User: The target is a virion structural protein. Where does this 88-residue minibinder sit on it?

Target: MWPFKKKKPVNPLYPNPQPCNFRLVSYRWKCKDGSNGYGHIYMQSNPGVDGDQLTKRDIDAIIGIIKRGIVSEYNSLGPDVTILSITYLSYMTESEFYA

Starting binder: QEQLAPGVTLELARRSDRGRIRLSVRADGESGELIRLARNSAIRYAARQAEGSVPVRIVLVLPDPESGRRFHRIRELTVDPRDAARLQ

Backbone model:
Amino acid sequence: MWPFKKKKPVNPLYPNPQPCNFRLVSYRWKCKDGSNGYGHIYMQSNPGVDGDQLTKRDIDAIIGIIKRGIVSEYNSLGPDVTILSITYLSYMTESEFYA
Amino acid sequence: QEQLAPGVTLELARRSDRGRIRLSVRADGESGELIRLARNSAIRYAARQAEGSVPVRIVLVLPDPESGRRFHRIRELTVDPRDAARLQ
Repeated sequence: MWPFKKKKPVNPLYPNPQPCNFRLVSYRWKCKDGSNGYGHIYMQSNPGVDGDQLTKRDIDAIIGIIKRGIVSEYNSLGPDVTILSITYLSYMTESEFYA
Repeated sequence: QEQLAPGVTLELARRSDRGRIRLSVRADGESGELIRLARNSAIRYAARQAEGSVPVRIVLVLPDPESGRRFHRIRELTVDPRDAARLQ
């Protein structure tokens, strides 16, 4: 048995040449001023980071990222975020994901 | 690839078989200001191409190296190059 791997050139726009796990995170958000909405974000994980499971700590970190984006985009205070779903999509490189 | 503005890179400009242009623009971050800058940059680029409405994909990338993850937010929209006059 011999190991064989293709080398891919590094694309500056897609600096991670190795395949990763991509998941779709769907969520709703609500701010204290009554503004609210729905959204989604893609989560790219290096192999071995998530395995097949996400912990409570992982979920809290994802919520934190989503909250930070809402604050930055809408300049809103205190967004409450609820994750609606996390769906596995693919195992591929960033370049393949955006092809 | 072409840098359109600080933190905003033209990732791809593609003409279809019918000559229509599509744009993919990458923004390094997710602030509202950066998103607006990316959209305005796409409008200006489309205006230089003398096209009608242009489909644009804006890819916002937020790395989280502590967790070994990157987060991607995709905004898909259509820009009208005639709006370039309103970007003053």

Model: Its fifth strand pairs with the target strand around Tyr42 and Gln44, while nearby side chains meet the target helix carrying Ile65. All structures and binding effects here are computed by a model, not measured.

User: What does Gln1Arg/Gly68Leu/Ile74Tyr do?

Model: It is predicted to bind far worse. Originally, binder Gln1 rests on target Leu13, Gly68 grazes target Asn46, and Ile74 lies against target Tyr42. Larger side chains may crowd these spots, but the variant has no reliable pose to inspect.

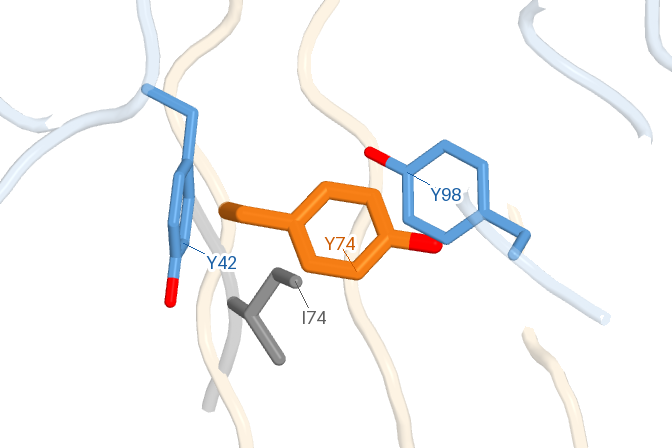
Ile74Tyr overlaid on the earlier pose, with the old side chain gray, the new one orange, and target Tyr42 and Tyr98 blue. Throughout, dashed lines are the polar contacts of just the one model drawn; the text follows the consensus of the predictions, so the two can differ.

User: And Arg26Thr/Phe71Ile/Arg75His?

Model: Binding is predicted to weaken greatly, with no dependable placement. Binder Arg26 had no steady contact, but Phe71 nestled among target Ile41, Met43, Ile62 and Ile65, and Arg75 paired with target Glu73. Isoleucine may fill that hydrophobic patch poorly, though its effect isn't isolated.

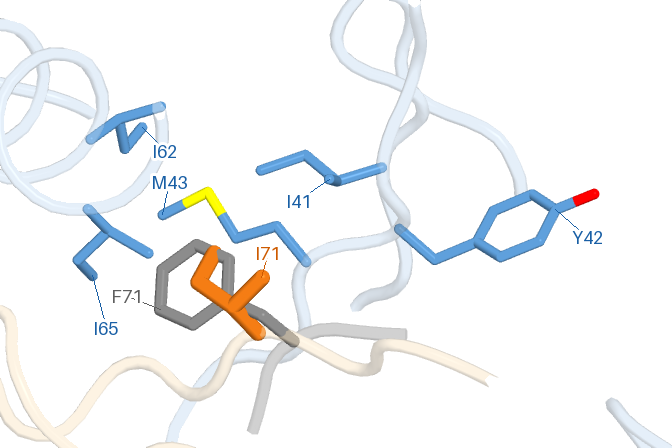
Phe71Ile among target Ile41, Met43, Ile62 and Ile65.

User: How about Glu11Asp/Arg57Glu/Gly68Lys?

Model: This variant is predicted to be strongly deleterious. Binder Glu11 hydrogen-bonded to target Tyr14, and Arg57 to the backbone of target Tyr98. Shortening one and reversing the other's charge could break those bonds, while lysine adds bulk near target Asn46. The new pose is too uncertain to tell.

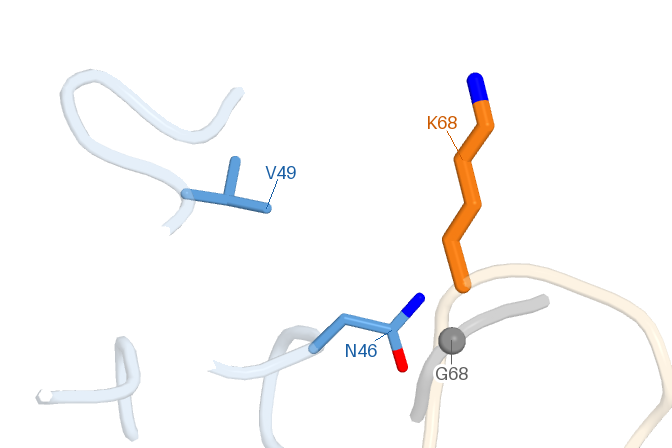
Gly68Lys near target Asn46 and Val49.

User: What happens with Leu12Gly?

Model: It is predicted to bind better and becomes the working design. The leucine, on the binder's second strand, had no stable target contact, and glycine only brushes target Pro12 and Leu13. The pose shifts, however: binder Arg22 reaches target Leu13, while Glu30 and Ile35 engage target Arg68. Removing the side chain may let the binder settle more favorably.

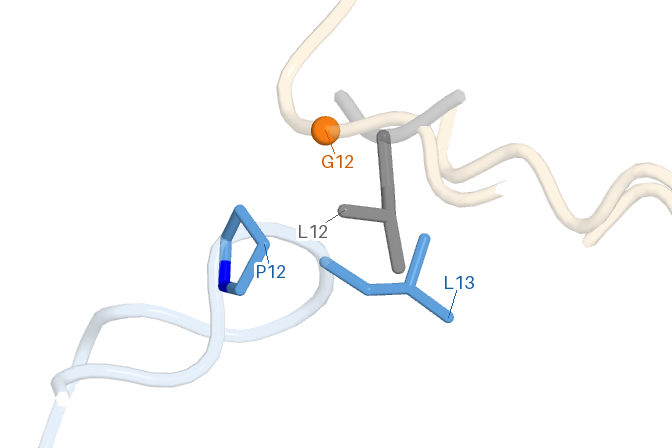
Leu12Gly near target Pro12 and Leu13, with the old binder overlaid on the new pose.

User: And adding Arg22Lys/Arg69Glu/Arg70Glu?

Model: That is predicted to weaken binding sharply, leaving no trustworthy pose. Binder Arg69 and Arg70 formed salt bridges with target Asp58 and Glu94, respectively. Glutamates would face like charges, a plausible cause, although the swap at binder position 22 may contribute.

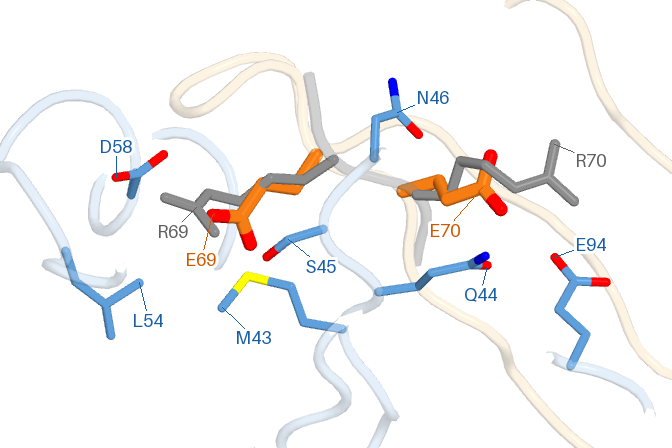
Arg69Glu/Arg70Glu overlaid on the earlier pose near target Gln44, Asp58 and Glu94.

User: What about Leu23Phe?

Model: It is predicted to bind worse. Either side chain on the binder's third strand only skims target Leu13. Binder Glu30 loses its backbone hydrogen bond to target Arg68, but the local contacts don't explain why.

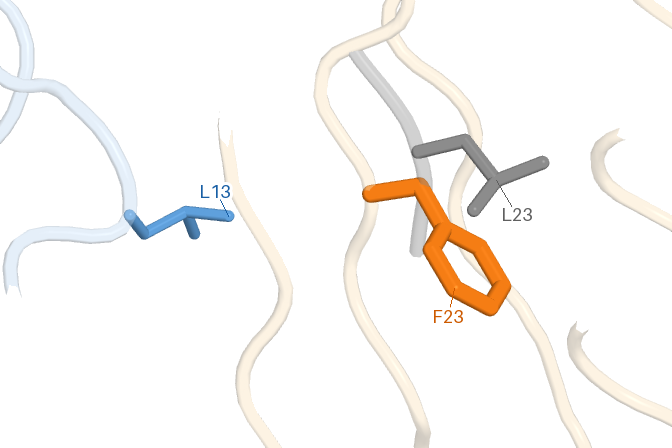
Leu23Phe beside target Leu13.

User: How does Gly32Ala/Leu62Trp/Ile74Val fare?

Model: The combination is predicted to be beneficial and is carried forward. In the binder's first helix, Ala32 sits against target Val71 and Ser72, where glycine made little contact. Its methyl group may both fill space and steady the helix. Binder Val74 keeps isoleucine's contacts with target Tyr42 and Tyr98, while Trp62 loses leucine's contact with target Ile65. No single swap can take the credit.

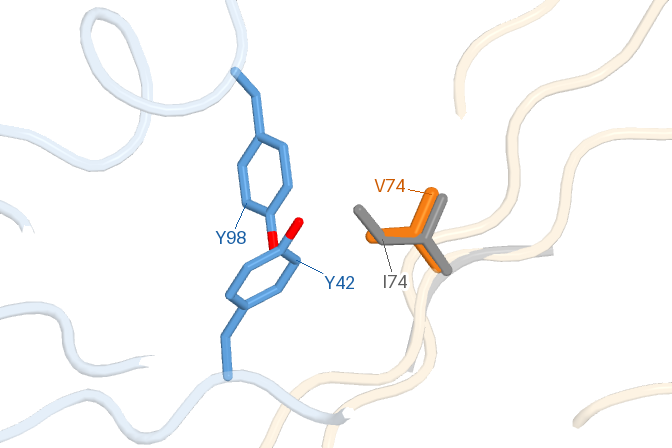
Ile74Val beside target Tyr42 and Tyr98.

User: And Arg22Glu/Glu30Thr/Trp62Leu?

Model: These are predicted to strengthen binding, and all enter the working design. Binder Glu22 hydrogen-bonds to target Asn11, replacing arginine's contacts with target Leu13 and Tyr98. In a binder loop, Thr30 gives up the salt bridge to target Arg68 but hydrogen-bonds to it and leans on target Ile65. Threonine's hydroxyl and methyl seem suited to this mixed surface. The binder's restored Leu62 just grazes that isoleucine.

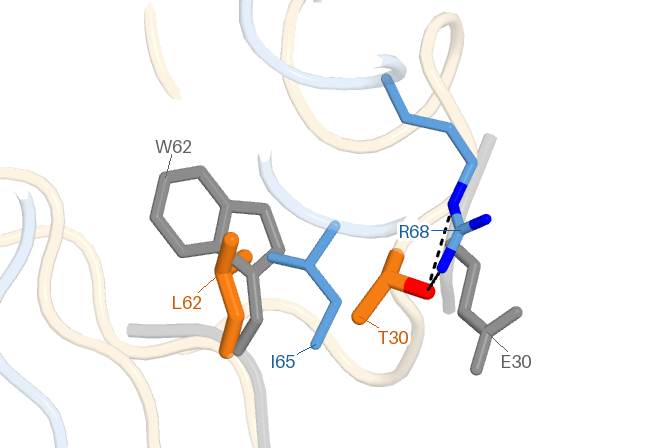
Glu30Thr/Trp62Leu near target Ile65 and Arg68.

User: What does Val59Asp do?

Model: The swap is predicted to be deleterious. On the binder's fourth strand, valine lay against target Tyr98. Aspartate instead hydrogen-bonds to target Tyr14, and binder Val74 also loses touch with Tyr98. The polar bond apparently fails to repay the lost packing.

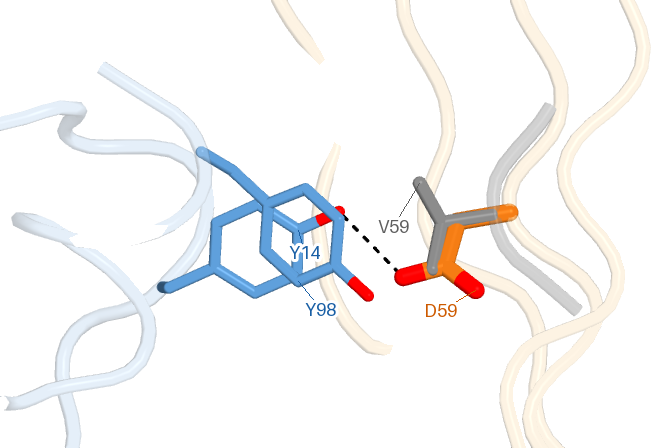
Val59Asp near target Tyr14 and Tyr98.

User: How about Arg39Glu/Val74Ile/Arg75His?

Model: It is predicted to bind much worse. Binder His75 loses the salt bridge to target Glu73, while Ile74 retains both tyrosine contacts. Binder Arg39 also lay near Glu73, so removing both arginines and adding an acid may suit this area poorly.

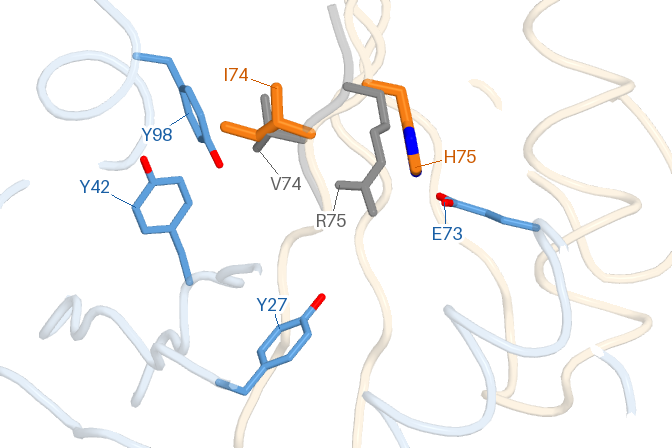
Val74Ile/Arg75His near target Tyr42, Glu73 and Tyr98.

User: And Thr30Val/His72Arg/Arg73Phe?

Model: Together they are predicted to weaken binding greatly. Binder His72 made a backbone hydrogen bond with target Tyr42 and also bonded to target Gln44 and Tyr98. Arginine keeps only Gln44 of those partners and takes over target Glu94 from binder Arg70. Binder Phe73 trades a salt bridge with target Glu73 for hydrophobic contacts, and Val30 lacks the hydroxyl for bonding to target Arg68. Any of these losses could matter.

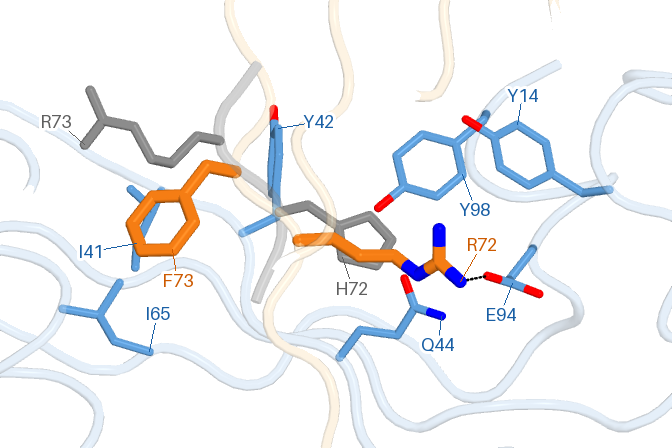
His72Arg/Arg73Phe near target Ile41, Tyr42, Gln44, Ile65, Glu94 and Tyr98.

User: What about Arg69Phe?

Model: It is predicted to be about neutral, so arginine stays. Phenylalanine gives up the salt bridge to target Asp58, keeps target Met43 and Val49, and adds Ser45, Gly51 and Leu54. Broader packing seems to offset the lost charge pair.

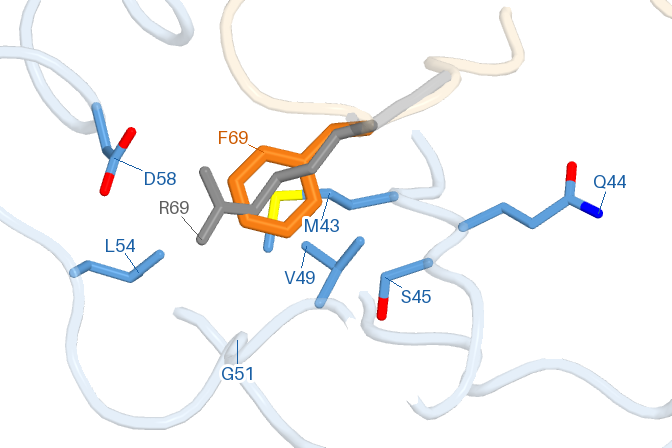
Arg69Phe among target Met43, Val49, Leu54 and Asp58.

User: How does Thr30Gln/Arg39His/His72Trp do?

Model: This variant is predicted to bind far worse. Yet binder Trp72 preserves the strand pairing and touches more surface, including target Tyr14 and Phe22, and Gln30 keeps threonine's partners. The hydrogen bond from binder position 72 to target Tyr98 disappears, as do binder Arg39's faint contacts, but these don't clearly explain so large a drop.

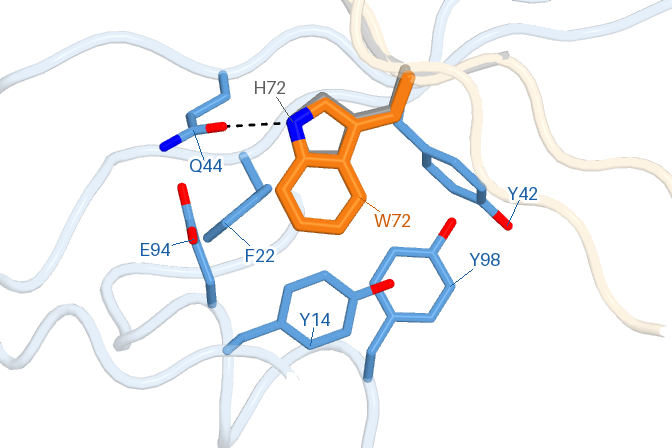
His72Trp among target Tyr14, Phe22, Tyr42, Gln44 and Tyr98.

User: And Arg75Tyr?

Model: Binding is predicted to be essentially unchanged, and the working design keeps arginine. Tyrosine merely brushes target Glu73, suggesting this salt bridge is dispensable. Its loss alone probably doesn't explain the variants containing Arg75His.

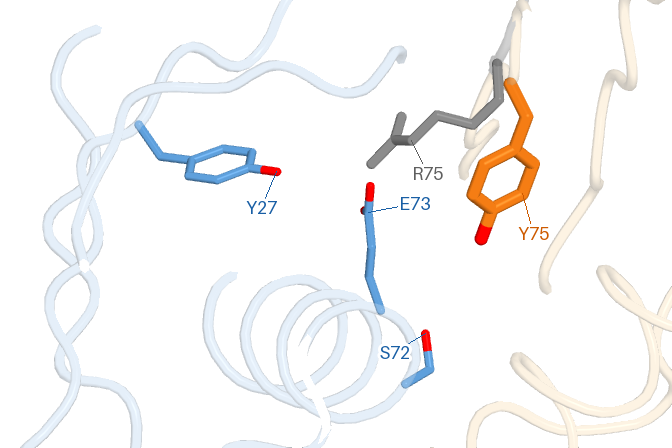
Arg75Tyr near target Tyr27, Ser72 and Glu73.

User: What happens with Ala32Pro/Gly68Asp/Arg70Leu?

Model: The set is predicted to be highly deleterious, and no clear pose emerges. Proline could distort the binder helix beside target Ser72, aspartate adds a side chain near target Asn46, and leucine cannot form a salt bridge with target Glu94.

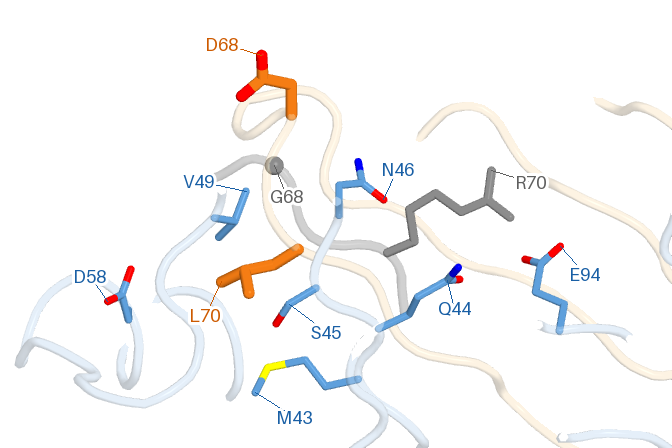
Gly68Asp/Arg70Leu overlaid on the earlier pose near target Gln44, Asn46 and Glu94.

User: And Gly68His alone?

Model: It is predicted to bind far worse, again without a credible pose. Binder Gly68 lies close to target Gln44, Ser45, Asn46 and Val49. Tight space, or a backbone shape that favors glycine, would fit this result and those of the variants carrying leucine, lysine or aspartate here.

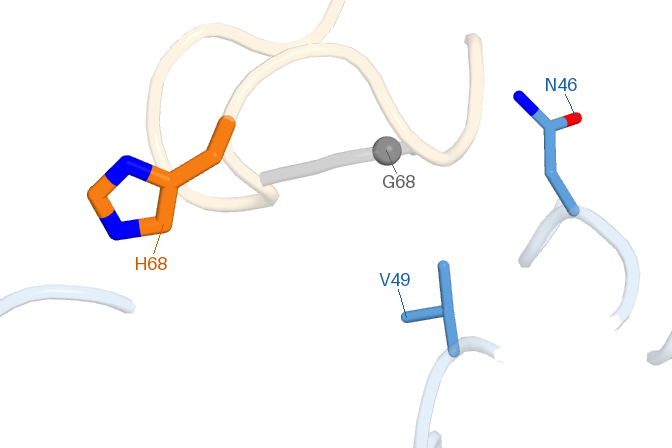
Gly68His overlaid on the earlier pose near target Asn46 and Val49.

User: What about Arg14Val/Arg70Phe/Arg73Pro?

Model: Binding is predicted to weaken severely. Binder Val14 still meets target Pro12 and Leu13, but Phe70 loses the backbone bond to target Gln44 and the salt bridge to Glu94. Binder Pro73, a poor fit for a strand, exchanges target Gly69 and Glu73 for Met43 and Ile65. The pose shifts, consistent with disrupted strand pairing.

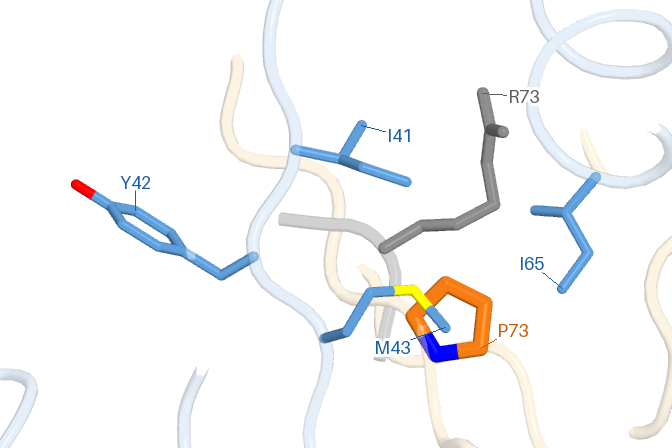
Arg73Pro near target Met43 and Ile65, with the old binder overlaid on the new pose.

User: Which design ranks highest overall?

Model: The one carrying Leu12Gly/Arg22Glu/Glu30Thr/Gly32Ala/Ile74Val, which is predicted to bind far better than the start.

Its sequence: QEQLAPGVTLEGARRSDRGRIELSVRADGTSAELIRLARNSAIRYAARQAEGSVPVRIVLVLPDPESGRRFHRVRELTVDPRDAARLQ

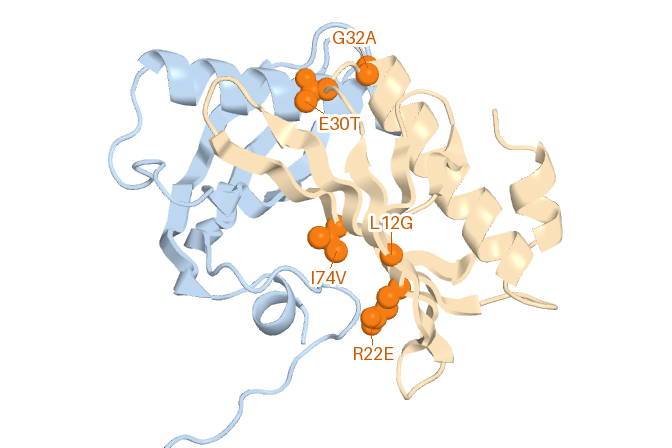
The final complex, with the target pale blue, the binder pale orange, and side chains differing from the start as orange spheres.

User: So what does this target want from a binder?

Model: The predictions favor a strand whose positions 70 and 72 pair with target Gln44 and Tyr42. On that strand, they favor Gly68, Arg70 facing target Glu94, Phe71 in the hydrophobic patch, and a compact, hydrogen-bonding His72. Around it, they favor binder Gly12, nonpolar Val59 and Val74 against target Tyr98, and small Thr30 and Ala32 against the target helix. Single swaps support the choices at binder positions 12, 59 and 68, while the rest are inferred from combined swaps and contacts.

Binder position 69 accepts arginine or phenylalanine, and 75 arginine or tyrosine. The predictions disfavor replacing binder Gly68, or placing phenylalanine at 23 or aspartate at 59. Less directly, they argue against acids facing target Asp58, Glu73 or Glu94, larger residues at binder position 72, and proline in the pairing strand.